# Substitutions in a nanobody against a gammaproteobacterial acyltransferase

The target is an acyltransferase from Gammaproteobacteria, possibly a single domain of the protein.

Target sequence: MEGQGNRLIIDQGCHLKGLVIEVLGNHCTLVIGKRVKNTGPGKLSCREAGTRLLIGDDSLLATGITMLTSDGHDIYDASGQRINAANDIVIGRRVWIGQEVMILKGAQIGDDCIIGARATVTGKIAATSIAVGNPAKAIRANITWHERLTFAARGPRPPADPQHDRP

Starting nanobody (VHH): EVQLVESGGGLVKPGGSLRLSCAASGFTVSDYTMAWFRQAPGKEREFVSAIYKHDVTFYVDSVKGRFTISRDNAKNSLYLQMNSLRAEDTAVYYCAATKYISVMPDGMDYWGQGTLVTVSS

The predicted pose of the binder on its target:
């Protein structure tokens, strides 16, 4: 009997380059949503039976990112009990993952988040947050981001303000 | 016009079961991400479960093993089977839909009106 039920789903409009994708075990599922882009090499690893690694639409992955649903080896406590079970990774839509970020088992990143370069995400990051550090912690909330750079003649991009800037 | 209509809420004792239904019109449920959210009094609306294309399902940790999301493409309907209900499951439950992968309320394009689930002795 071989590993079965594994699924890799890459939705339309993605621009992926140099991404190593690993789906290993039974009934593992890796989904990359629509129009996901990465700017350089990285690794997505969905391992151990029944785990899921999900990346929402319109998310941007910088160079050198790593996502691991599993530690890759067992860790036991003094009584012989395994203490490092694999767990899912869920990344919302329009998430900007900075350069060389690590996203580890059990991470849940809400929509419209920014994860700062070299952060390590191990837990939940609320939507519309900027999170940094190891382990990553939200340092700002209620933000937006934009893929296009703002030229100096246009000035800094203002914060989103639904009362003033939206029709 | 897109509409989502939830039903099946009610009063149930702890440990009991309920099955929520969401009838969809104006789009095909198999083409969409279909989701359940819930909102308890005084709290933010929170993700409960979703089913994406190809029957890929997700659950918030607190309901894993107790709740099962499913859909019936022939009836264009979404379901949530809720077993082993607890007092903390008391909330208004909402059906939601989007063409995207999302687990956040602001990522949903369409919402139902909600159905109340009360878990109480």

The target's site spans strands, which contribute Arg7, Ile9, Val31, Arg52, Leu54 and Val90, and loops, which carry Asp11, Asp57, Asp88 and Asp111 along with Lys34 and Arg93. At the start, the nanobody's CDR2 lies against target Arg7, Asp11, Arg52 and Leu54, while CDR3 reaches Asp57, Val90 and Gly110. Numbering runs sequentially along each chain.

All structures and changes in binding described here are computed, and none has been checked by experiment. Each step makes one substitution in the template, meaning the best design so far.

## Step 1: Val103Thr

The predicted effect of Val103Thr on affinity is beneficial. In CDR3, valine rests against target Val90, whereas threonine only grazes it. A similarly sized but more polar side chain may suit a partly exposed spot, though the contacts alone don't explain the gain. Thr103 joins the template.

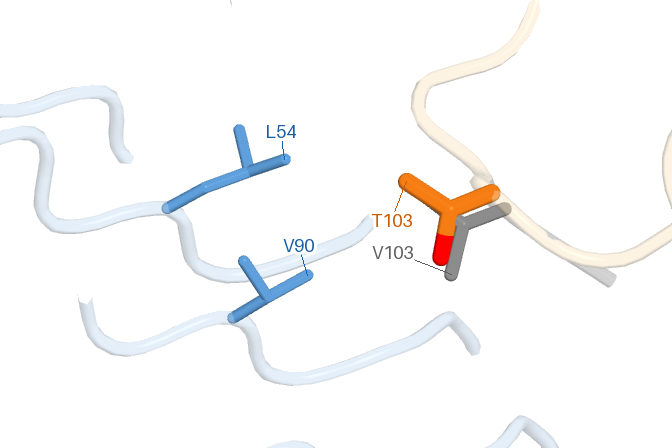
Val103Thr beside target Leu54 and Val90, with the old side chain in gray, the new one in orange and target residues in blue. In every panel, a dashed line is a polar contact in that particular model; the text counts only contacts that most of the models share.

## Step 2: Phe58Asp

Phe58Asp badly hurts modeled binding. The CDR2 phenylalanine lies against target Arg52, Asp88 and Val90, and with aspartate the nanobody has no reliable placement. Removing nonpolar surface while putting a negative charge near Asp88 probably outweighs any attraction to Arg52.

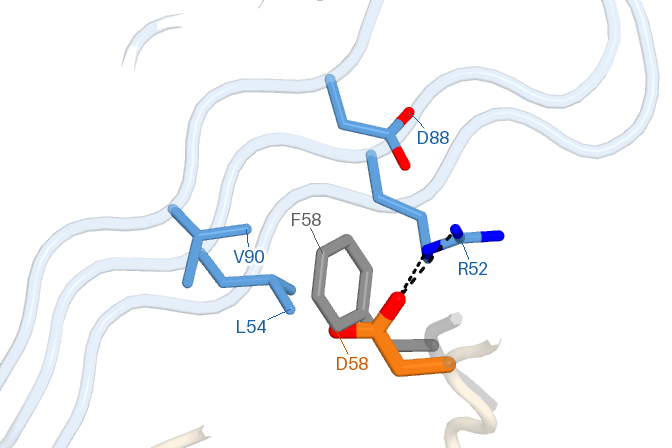
Phe58Asp with target Arg52, Leu54, Asp88 and Val90.

## Step 3: Asp55Phe

Consider Asp55Phe: relative to the template, predicted affinity is sharply lowered. Asp55 in CDR2 only brushes target Arg7, yet the variant's binding mode is uncertain. The acid may offer longer-range attraction to that arginine, or the loop may not accommodate a bulky ring.

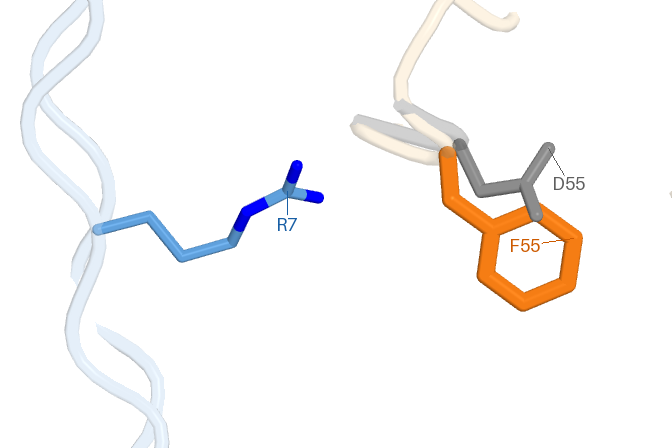
Asp55Phe near target Arg7, with the variant overlaid on the template's pose.

## Step 4: Gly107Tyr

The Gly107Tyr variant is one to drop, as it is expected to bind far worse. Gly107 in CDR3 makes marginal contact with target Asp111, and tyrosine leaves no dependable complex to inspect. Glycine permits tight spacing and unusual backbone angles, either of which this loop may need.

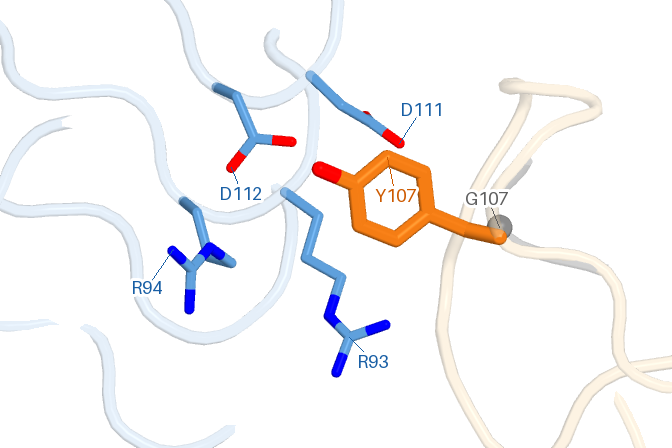
Gly107Tyr overlaid on the template's pose, with target Arg93, Arg94, Asp111 and Asp112.

## Step 5: Thr57Glu

Computed affinity after Thr57Glu stands about level with the template's. Either CDR2 residue makes a backbone hydrogen bond to target Arg52, which may explain the tolerance. Glutamate forms no salt bridge with that arginine, and binder Ser102 loses its hydrogen bond to target Asp111. The template keeps threonine.

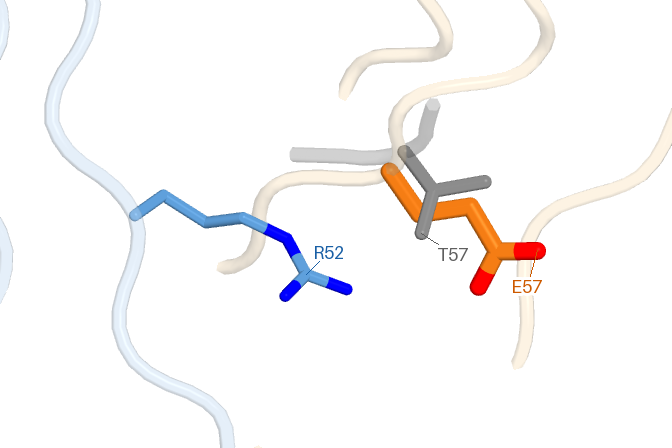
Thr57Glu next to target Arg52.

## Step 6: His54Asp

The expected effect of His54Asp on affinity is strongly detrimental. His54 in CDR2 makes a backbone hydrogen bond to target Arg7 and leans on Ile9, while the variant cannot be placed with confidence. Aspartate plausibly covers Ile9 poorly and brings negative charge too near target Asp11.

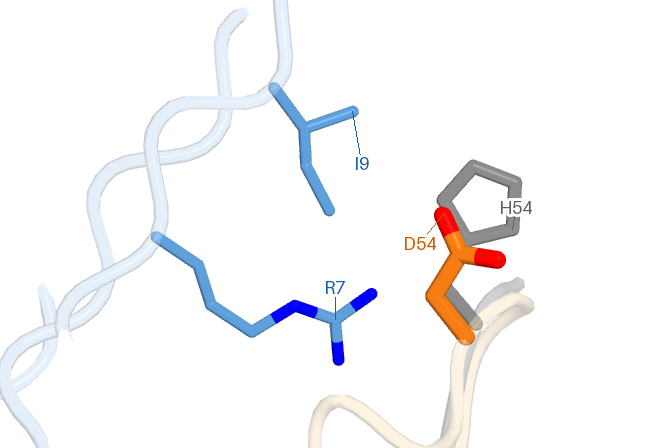
His54Asp overlaid on the template's pose, beside target Arg7 and Ile9.

## Step 7: Ser102Leu

Ser102Leu neither clearly helps nor hurts predicted binding. This CDR3 position trades a hydrogen bond to target Asp111 for packing against Val90 and Gln108, and the nanobody shifts. Binder Lys53 gains a salt bridge to target Asp57 and binder His54 engages Asp11, but binder Val56 leaves target Thr29 and binder Phe58 leaves Asp88 and Val90. The changes seem to cancel, and serine stays.

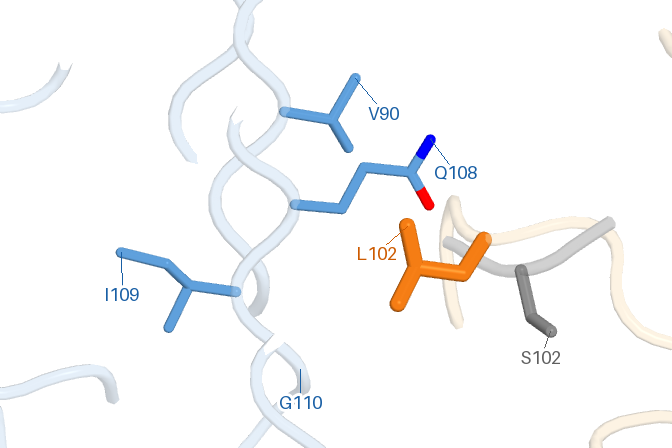
Ser102Leu with target Val90, Gln108, Ile109 and Gly110, with the old binder overlaid on the new pose.

## Step 8: Gly107His

With Gly107His, modeled affinity falls far below the template's. Glycine's glancing contact with target Asp111 gives way to a complex with no trustworthy geometry. As with tyrosine, a ring seems to fit poorly in this part of CDR3, although small side chains are untested.

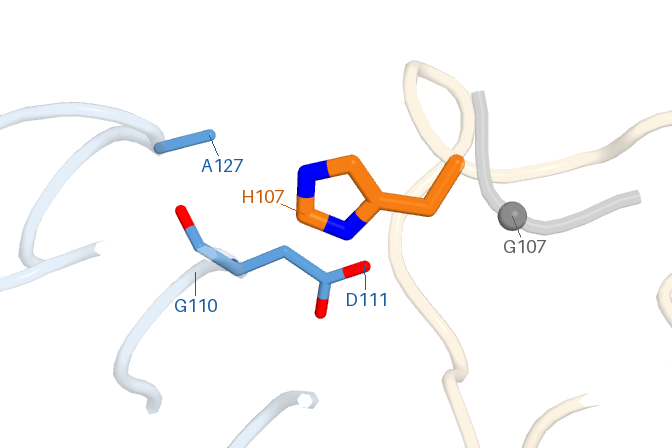
Gly107His with target Gly110, Asp111 and Ala127.

## Step 9: Lys53Arg

The Lys53Arg variant is a keeper, predicted to bind better. Lysine in CDR2 forms a salt bridge with target Asp11. Arginine bridges to both Asp11 and Asp57 and lies against target Lys34, despite their like charges. Its broad guanidinium group probably suits these neighboring acids well enough to offset the repulsion.

Binder His54 also gains a hydrogen bond to Asp11, and binder Thr103 settles against target Val90. Arg53 is carried forward.

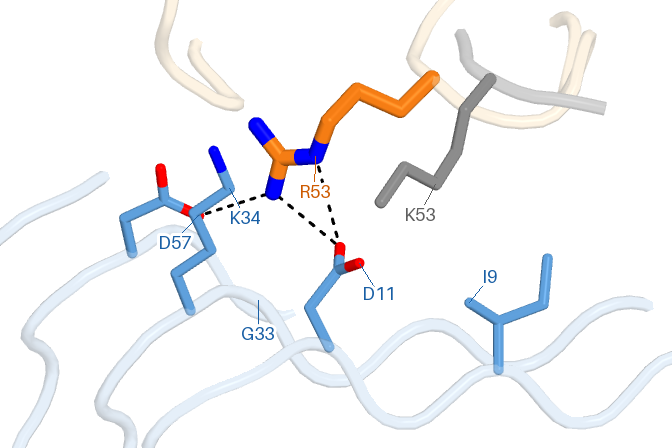
Lys53Arg among target Ile9, Asp11, Gly33, Lys34 and Asp57.

## Step 10: Ile101His

Predicted affinity after Ile101His stands below the template's. Both CDR3 residues contact target Gly56, but with histidine, binder Thr103 loses its packing against target Val90. A flat, polar ring may fill this space less well than a branched hydrocarbon.

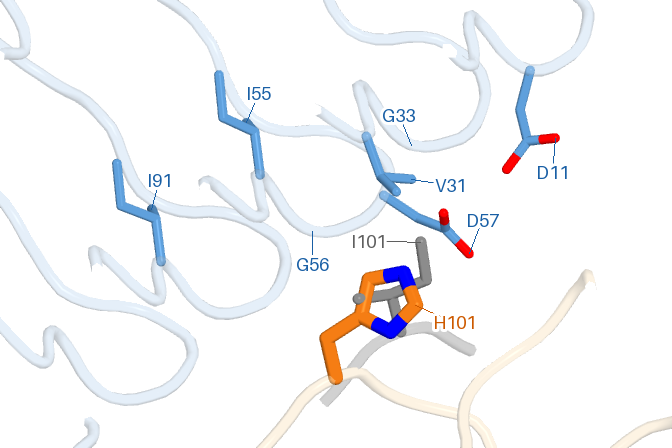
Ile101His with target residues including Val31, Gly56 and Asp57.

## Step 11: Ser102Arg

The computed effect of Ser102Arg on affinity is detrimental. Serine's hydrogen bond to target Asp111 becomes a salt bridge with added packing, but the new CDR3 charge also sits near target Arg93. That repulsion, along with the cost of immobilizing a long side chain, may exceed what the bridge provides.

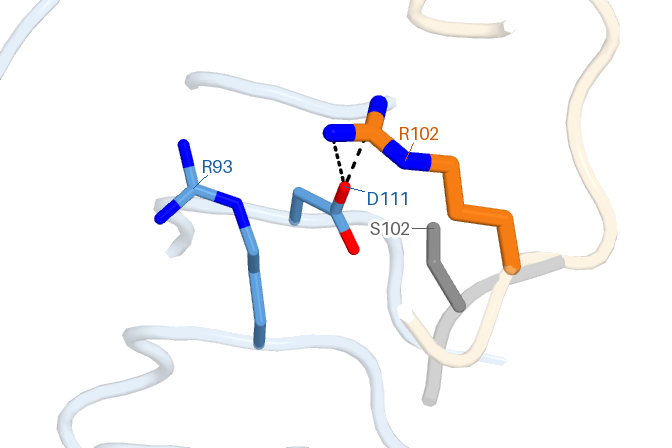
Ser102Arg with target Arg93 and Asp111.

## Step 12: His54Tyr

His54Tyr leaves modeled binding about where it is. Tyrosine preserves the backbone hydrogen bond to target Arg7, the contact with Ile9 and the hydrogen bond to Asp11. It adds packing against Asp11, while binder Phe58 loses touch with target Leu54. Given the aspartate result, this position appears to favor a ring that can donate a hydrogen bond. Histidine stays.

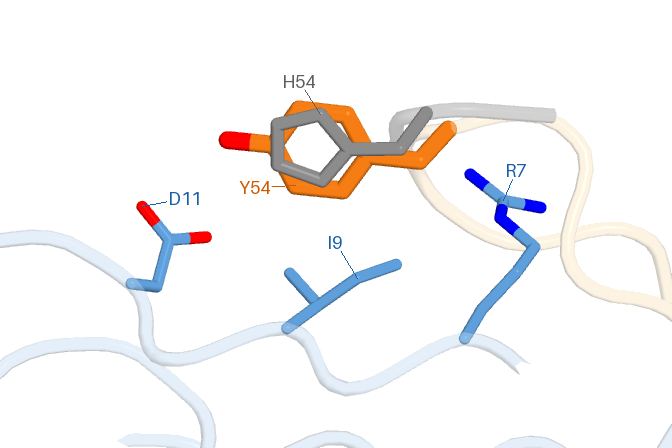
His54Tyr beside target Arg7, Ile9 and Asp11.

## Step 13: Phe58Leu

Consider Phe58Leu: relative to the template, expected affinity is greatly raised. Leucine keeps the contacts with target Arg52 and Leu54 and gives up those with Asp88 and Val90. Binder Thr57 adds a hydrogen bond to Arg52, and binder Met104 moves from target Gly110 to Lys124. In the nanobody framework, Asp61 loses its hydrogen bond to target Asn87, and Lys64 its salt bridge to target Asp88.

A smaller side chain that, unlike aspartate, remains hydrophobic may let CDR2 seat better on the strands. Leu58 joins the template.

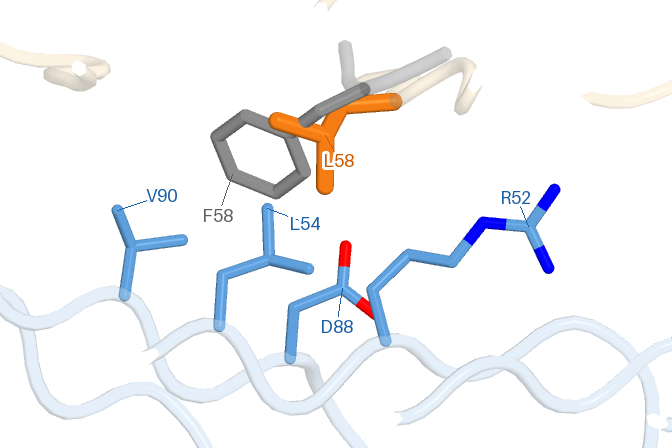
Phe58Leu with target Arg52, Leu54, Asp88 and Val90.

## Step 14: Ile101Asp

The Ile101Asp variant is dropped, with far weaker predicted binding. In this template, isoleucine rests on target Leu54, whereas aspartate sits near the like-charged target Asp57. Binder Thr103 loses its packing against target Val90 and its hydrogen bond to Gln108, and binder Met104 leaves Lys124. Restored polar contacts with target Asp88 and Asp111 apparently cannot compensate. Together with the histidine result, this suggests a need for nonpolar surface here.

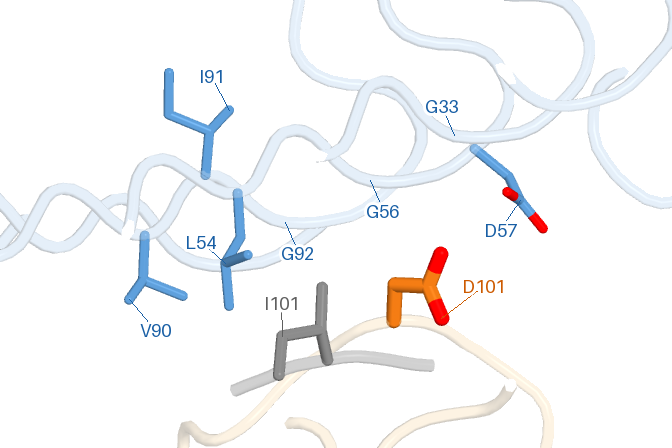
Ile101Asp with target residues including Leu54, Gly56, Asp57 and Val90.

## Step 15: Arg53His

Modeled affinity after Arg53His stands far below the template's. Histidine offers only a hydrogen bond to target Asp11 in place of the salt bridges to Asp11 and Asp57. Binder His54, Thr57 and Thr103 also lose hydrogen bonds, though other contacts form, such as binder Val56 with target Val31. Shorter and mostly neutral, histidine probably cannot span the acids.

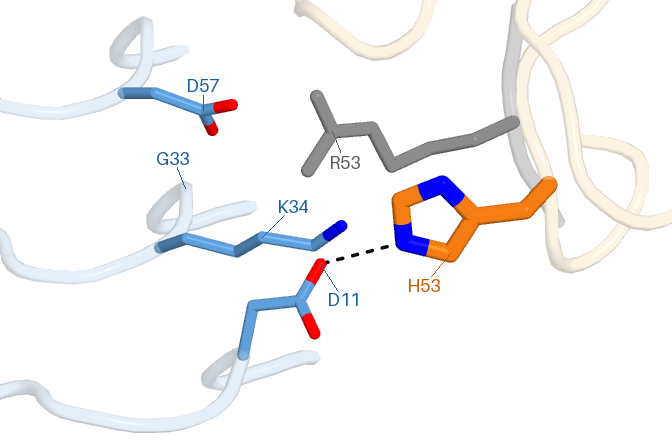
Arg53His among target Asp11, Gly33, Lys34 and Asp57.

## The final design and what this target wants

The best design in the series is Lys53Arg + Phe58Leu + Val103Thr. It is predicted to bind far better than the start, and its interface is modeled with confidence.

Final sequence: EVQLVESGGGLVKPGGSLRLSCAASGFTVSDYTMAWFRQAPGKEREFVSAIYRHDVTLYVDSVKGRFTISRDNAKNSLYLQMNSLRAEDTAVYYCAATKYISTMPDGMDYWGQGTLVTVSS

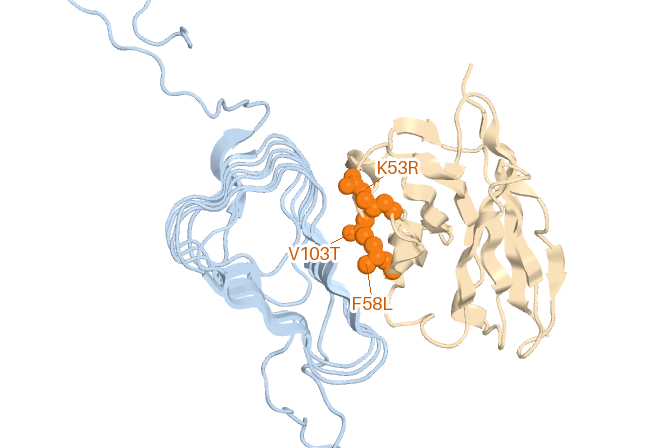
The whole final complex, with the target in pale blue, the binder in pale orange and side chains that differ from the start as orange spheres.

In the binder's CDR2, the predictions favor arginine at 53 to pair with target Asp11 and Asp57, histidine or tyrosine at 54 over Ile9, and leucine at 58 against Arg52 and Leu54. Position 57 contributes a backbone hydrogen bond to target Arg52.

In CDR3, they favor nonpolar isoleucine at 101 and threonine at 103, which in the final model touches target Val90 and hydrogen-bonds to Gln108. Binder Tyr52, Val56, Tyr100 and Met104 supply further packing, but alternatives there are untested.

The predictions argue against aspartate at binder positions 54, 58 and 101, histidine at 53 and 101, arginine at 102, and bulky rings in place of Asp55 or Gly107. On this mixed surface, they favor charge only where it suits the surrounding residues as well as the immediate partner.